Substitutions in a nanobody against a Pseudomonas histidine phosphatase family protein

The target is a histidine phosphatase family protein from Pseudomonas: MLIRHEERCDHSSNPCLGPDEGITIIGGQRAKETGIHLKAYFDFDDTDVFTSPMTRTVQTSDFMLGNASLLSDREAICGNDIVDKLLEHKNSGRNLIVMTHNTCMKDLIRSSGYRHSWSPEYGSLLFAKTTSKNKIQIVGTLNADDFPKYPSSI

The starting nanobody, numbered sequentially along its chain: QVQLQESGGGLVQAGGSLKLSCTASGLYFSFYNMGWFRQIARKKREFVASISSDDGSTNYLDSVKGRFIISRDDAKNTLYLQMNSLKPEDTAVYYCAAAGNGNDIRGGGPSTYWGQGTQVTVSS

In silico complex, binder last:
């Protein structure tokens, strides 16, 4: 699964959660809410979590998932070879989550031959699976606002 | 700029008390798990106490439990550590730490913000 970081503070008039190069307070709250929903559907004990090293992706991961491993740079899982990079980080029998950027998610959309028009929004999720031919198939997309509003206490 | 500024350190006799403060700026304080760490000599920083942003739940290093009390005042963007019954082995530089609510701050992960530290010296 690839996740786009939440709303950039330096590109918004909304108040910052922390540093200017990070995410907004609203983005931080959305990250928490998405994390609550994901924990309802996934067992994170069998999941490897990576983040690009940018403040906005690290901060989104901190508030959504916690315990992410840092990638070496912003482009580590990105570009025309993104499928190969994902396969290098994918462990058999484990889920892979990558906190990343819209450009990297678009690179996967192009490289997988996904035929639906979709542009990643802040906090959006891109679901994919590995195939027997060392390929990645996109199986679904979800925008953060498509989750029904829930009480945060559960 | 995120800044954590510790104060209230100093020299105290064994059995005495100190109260440390940490004032935070450049972050939305109520969303952050807060904690205290200490560093003895040139050793690794060790966890001392934490307080959750969500419910105010606390964790303590076993050797300080019952002697140290962590608290926070979100209206003042301030974290506190009340240190009672101080021992010479409590002598260290004490650091304030902040992490996002999804992180276990006890691990001191890569996204943790740190203060500059305040010296606590306990004389026998």
């Amino acid at each position: 699964m690839l996740i786009r970081h939440e709303e950039r503070c330096d590109h918004s008039s909304n108040p910052c959660l922390g540093p200017d190069e990070g995410i907004t307070i609203i983005g931080g709250q959305r990250a928490k809410e998405t994390g609550i929903h994901l924990k309802a559907y996934f067992d994170f004990d069998d999941t490897d979590v990576f983040t690009s090293p940018m403040t906005r992706t690290v901060q989104t991961s901190d508030f959504m998932l916690g315990n992410a491993s840092l990638l070496s740079d912003r482009e580590a899982i990105c570009g025309n070879d993104i499928v190969d990079k994902l396969l290098e980080h994918k462990n058999s029998g484990r889920n892979l989550i990558v906190m990343t950027h819209n450009t990297c998610m678009k690179d996967l959309i192009r490289s997988s031959g996904y035929r639906h028009s979709w542009s990643p929004e802040y906090g959006s999720l891109l679901f994919a699976k590995t195939t027997s031919k060392n390929k990645i198939q996109i199986v679904g997309t979800l925008n953060a606002d498509d989750f029904p509003k829930y009480p945060s206490s559960i | 700029q995120v800044q954590l500024q510790e104060s209230g350190g100093g020299l105290v006799q064994a059995g005495g008390s100190l109260k440390l403060s940490c004032t935070a700026s450049g972050l939305y304080f109520s969303f952050y798990n807060m904690g205290w760490f200490r560093q003895i000599a040139r050793k690794k920083r060790e966890f001392v106490a934490s307080i959750s942003s969500d419910d105010g739940s606390t964790n303590y290093l076993d050797s300080v439990k019952g002697r140290f009390i962590i608290s926070r005042d979100d209206a003042k963007n301030t974290l506190y550590l009340q240190m009672n019954s101080l021992k010479p082995e409590d002598t260290a530089v004490y650091y304030c730490a902040a992490a996002g609510n999804g992180n276990d701050i006890r691990g001191g992960g890569p996204s943790t913000y740190w203060g500059q530290g305040t010296q606590v010296t306990v004389s026998s």

All structures and binding effects described here are computed rather than measured.

Trial 1 makes F31->V/Y32->I in CDR1, and predicted affinity is much lower than that of the starting design, which remains the template. The variant has no reliable pose. In the template, both rings rest on target L17 and F63, and Y32 hydrogen bonds to target Q59 and the L17 backbone. Shorter, branched side chains probably cover less of this hydrophobic patch, and isoleucine has no hydroxyl to offer.

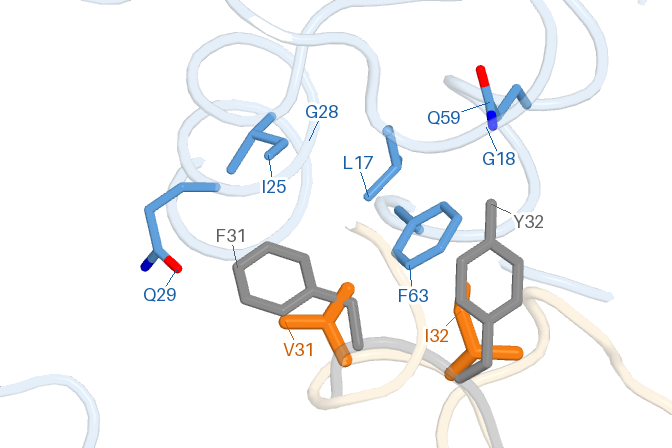
F31->V/Y32->I overlaid on the earlier pose, with old side chains gray, new ones orange and target residues, including L17, Q59 and F63, blue. Here and below, any dashes link polar atoms that lie close in one sampled model; the discussion ignores those that don't recur across predictions.

Trial 2, F31->I/N101->V, is predicted to bind more weakly and is dropped. N101, in CDR3, lies against target K32 and F63 in the template. Both replacements branch close to the backbone and may fit poorly around F63, but the modelled pose is too uncertain to tell which matters.

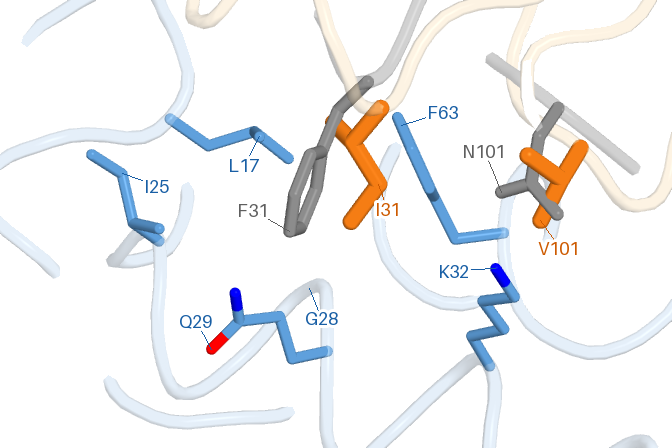
F31->I/N101->V with target L17, K32 and F63.

With L27->Y/G100->R in trial 3, predicted affinity decreases sharply, and the template stays. L27 in CDR1 only grazes target L17 and G18, as G100 in CDR3 does target D62 and F63. Arginine might seem a good partner for D62, but no dependable pose emerges. Either larger side chain could crowd its loop.

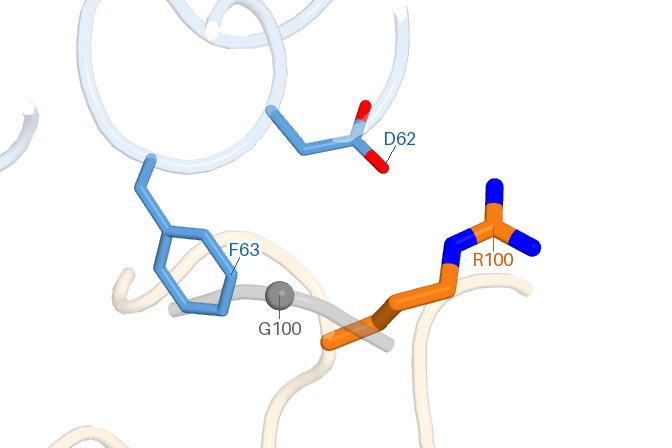
G100->R with target D62 and F63.

Trial 4 introduces L27->P/Y28->P, which is predicted to bind far more weakly and is discarded. The template's Y28 packs against target L17 and I25 and forms a backbone-to-backbone hydrogen bond with L17. Proline lacks both the aromatic ring and a backbone NH, and consecutive prolines may reshape CDR1. The variant's placement is uncertain.

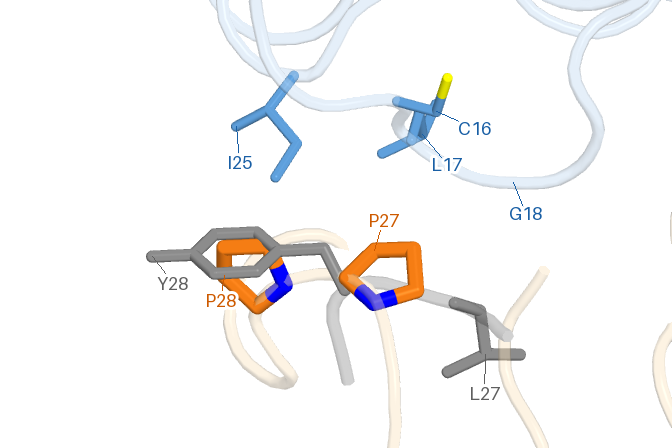
L27->P/Y28->P with target C16, L17, G18 and I25.

For trial 5, F31->L/G107->N, predicted affinity increases, and the variant becomes the template. L31 keeps the contact with target L17 but gives up those F31 made with I25, Q29 and F63, while N107 in CDR3 brushes target N67. Binder N101 and N103 gain backbone hydrogen bonds to target K32 and D62, respectively. CDR3 may be better seated, though this trial cannot divide the credit between the substitutions.

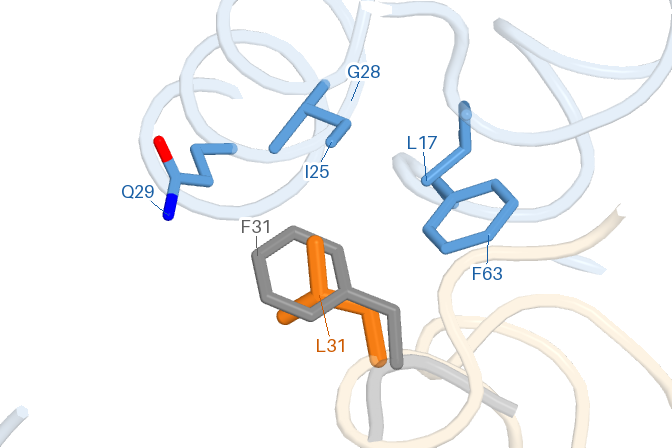
F31->L with target L17, I25, Q29 and F63.

Trial 6 tries D54->N/N103->R, and predicted affinity is lower, so neither is kept. In CDR2, the salt bridge from D54 to target K32 becomes a hydrogen bond from neutral asparagine. R103 forms a salt bridge with target D62, but the backbone bond N103 made there disappears, as do those from binder G100 to D62 and N101 to K32. The new charge pair apparently does not repay these losses.

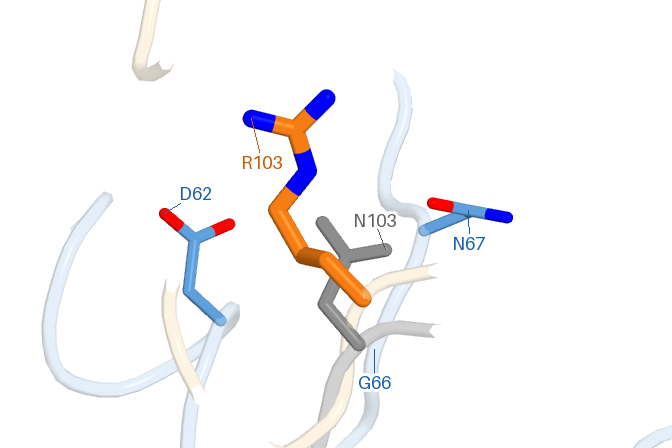
N103->R with target D62, G66 and N67.

Trial 7, D54->T/S111->P, is predicted to bind much more weakly and is set aside. Threonine cannot replace the charge that pairs with target K32, and proline lacks the hydroxyl of S111, a CDR3 residue that hydrogen bonds to target D62. Either loss could matter, and the model gives no trustworthy pose.

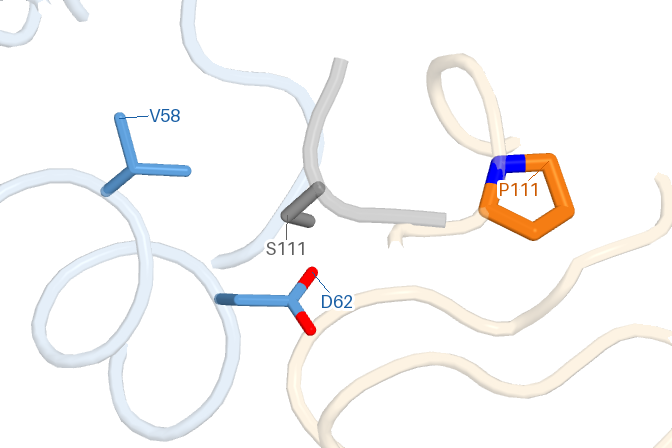
S111->P overlaid on the earlier pose, with target V58 and D62.

In trial 8, Y28->L alone makes predicted affinity far lower, and the template is unchanged. Leucine is hydrophobic and could in principle keep the backbone bond to target L17, yet the variant finds no convincing placement. This suggests that the broad tyrosine side chain against target L17 and I25 is itself important.

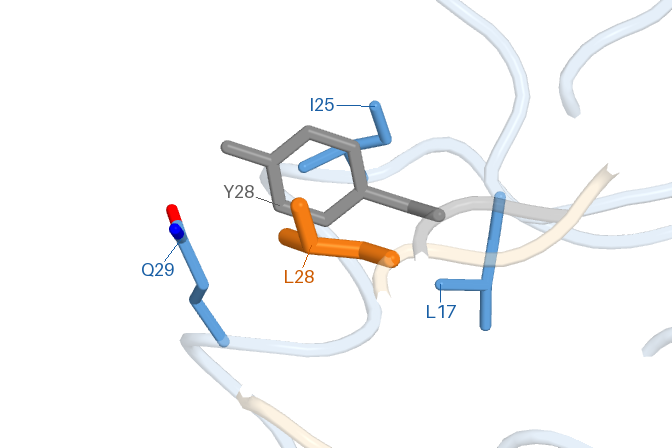
Y28->L with target L17, I25 and Q29.

Trial 9 places G102->L/G108->L in CDR3, and the variant is predicted to bind more tightly, becoming the template. Position 102 loses its backbone bond to target D62 and any persistent contact, while L108 only skims target N67. Binder L31 gains packing on target Q29 and a backbone hydrogen bond to K32, which binder S53 now also bonds to. N101 lets go of K32, and Y32 loses its bond to the L17 backbone. The benefit seems indirect, perhaps from a less flexible CDR3 that shifts the pose.

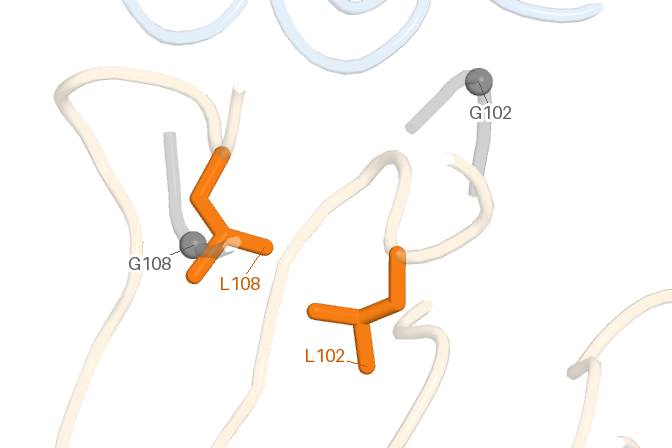
G102->L/G108->L with the earlier binder overlaid on the new pose and no target residue near enough to draw.

R106->L in trial 10 leaves predicted affinity essentially unchanged and is not carried forward. Neither side chain at this CDR3 position makes lasting contact with the target, which probably explains why removing the charge matters so little.

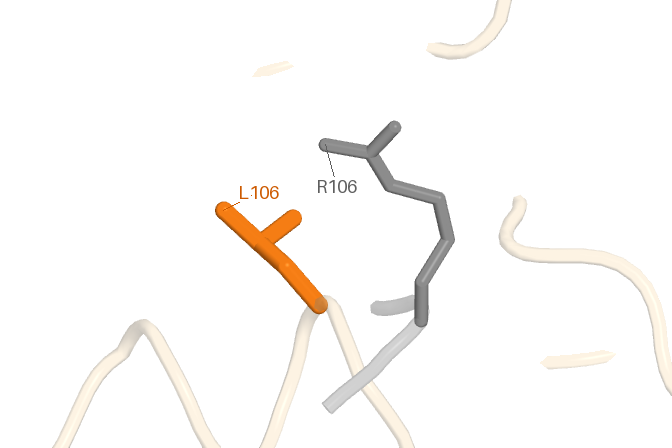
R106->L with the earlier binder overlaid on the new pose and no target residue in drawing range.

Trial 11 makes the reversion L31->F, and predicted affinity decreases, so leucine stays. Both side chains pack against target L17, G28, Q29, K32 and F63, but with phenylalanine the backbone hydrogen bond to K32 is missing. The bulkier ring may hold the loop out of position for that bond.

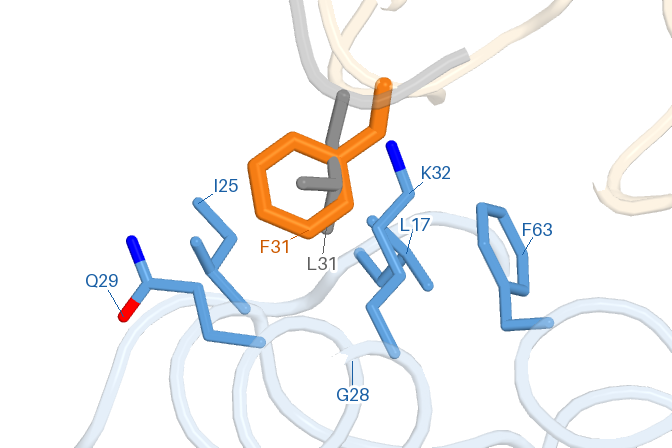
L31->F with target L17, G28, Q29, K32 and F63.

Trial 12, L27->N, is predicted to bind far more weakly, with no credible pose, and is dropped. The light contact of L27 with target L17 and G18 does not explain so large an effect. Leucine may instead support the shape of CDR1, which would also fit the results for the pairs containing tyrosine or proline here.

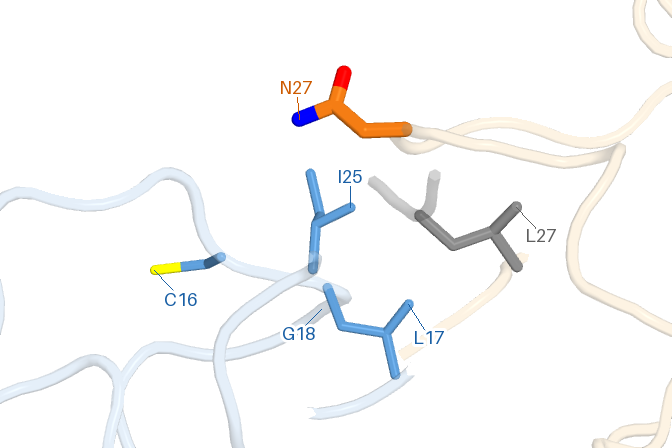
L27->N with target C16, L17, G18 and I25.

With L31->T in trial 13, predicted affinity is much lower, and the template stands. The pose is unresolved, but short, polar threonine probably cannot fill the space leucine occupies among target L17, Q29 and F63. It also branches near the backbone, like the valine and isoleucine tried here in pairs, so shape may matter as well as hydrophobicity.

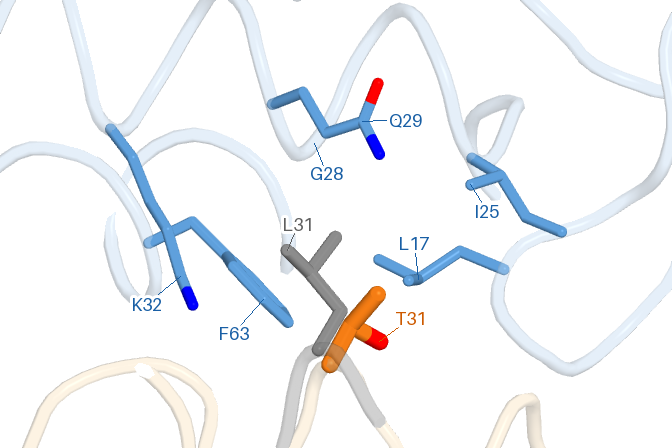
L31->T with target L17, Q29, K32 and F63.

Trial 14 combines Y28->L/G100->S, and predicted affinity decreases steeply, so both are discarded. The template's Y28 packing on target L17 and I25 and its G100 backbone bond to target D62 cannot be followed into a reliable new pose. Y28->L was already very costly alone, so little can be inferred about serine at 100.

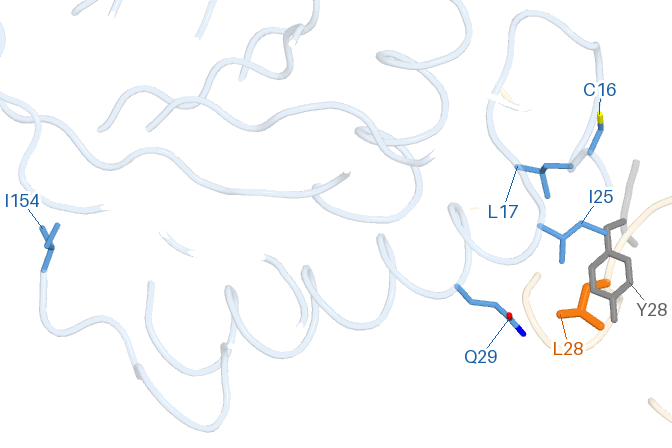
Y28->L with target C16, L17, I25 and Q29.

In trial 15, A99->L is predicted to bind more tightly and joins the template. A99, at the base of CDR3, barely reaches target D62, and L99 makes no sustained target contact. Binder G100 and N101 lose their backbone bonds to D62, while S111 gains one and packs on target Q59, and P110 settles against D62. Leucine seems to act through the loop's shape, bringing its far end onto the target helix.

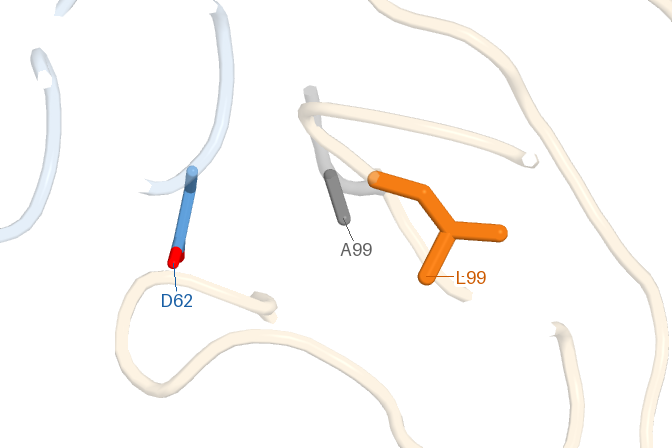
A99->L with target D62.

Trial 16 makes P110->K in CDR3, and predicted affinity is higher, so it is kept. Proline packed against target V58 and D62. Lysine reaches the neighbouring target loop, hydrogen bonding to N67 and the A68 backbone and packing on L70. Its long carbon chain and terminal amine appear to suit this mixed polar and hydrophobic surface.

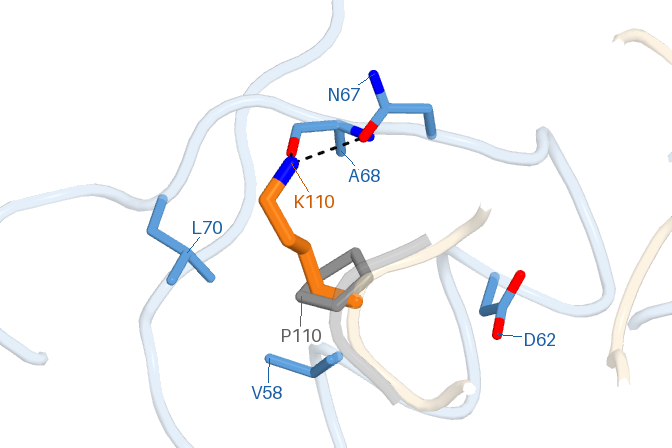
P110->K with target V58, D62, N67, A68 and L70.

The best design overall carries F31->L/A99->L/G102->L/G107->N/G108->L/P110->K, has a confidently modelled interface and is predicted to bind far more tightly than the starting nanobody: QVQLQESGGGLVQAGGSLKLSCTASGLYFSLYNMGWFRQIARKKREFVASISSDDGSTNYLDSVKGRFIISRDDAKNTLYLQMNSLKPEDTAVYYCAALGNLNDIRNLGKSTYWGQGTQVTVSS

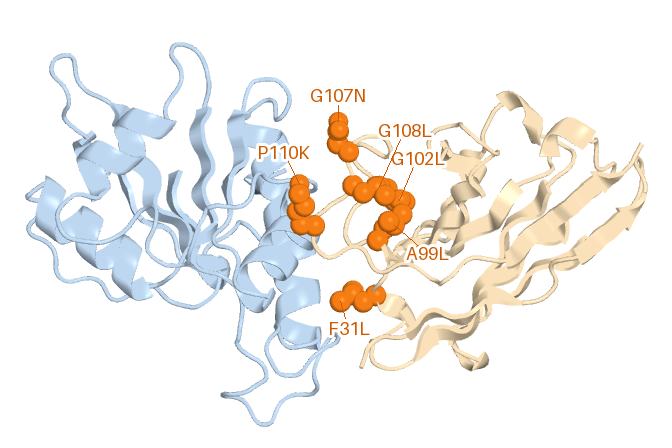
The final complex, with the target pale blue, the binder pale orange and side chains that differ from the start as orange spheres.

Against this target, the predictions favor a CDR1 that covers the hydrophobic surface of target L17, I25 and F63. They prefer tyrosine at binder position 28 and leucine at 31, with L27 as likely support. Y32 also covers this patch, though it was replaced only as part of a pair. Target K32 is met by the L31 backbone, S53 and the negative charge of D54, whose removal was likewise tested only in pairs.

In CDR3, the predictions favor a small hydrogen-bonding residue at 111 for target D62 and lysine at 110 for target N67, A68 and L70. In the final model, binder N101 bonds to the target F63 backbone, N103 bonds to target K39 and N107 rests on target N67. Leucine at 99, and the leucine pair at 102 and 108, seem to help by shaping the loop, while 106 tolerates either arginine or leucine. The predictions argue against leucine at 28, asparagine at 27 and threonine or phenylalanine at 31. On the less direct evidence of paired substitutions, they also disfavor valine or isoleucine at 31, proline at 27, 28 or 111, and arginine at 100 or 103.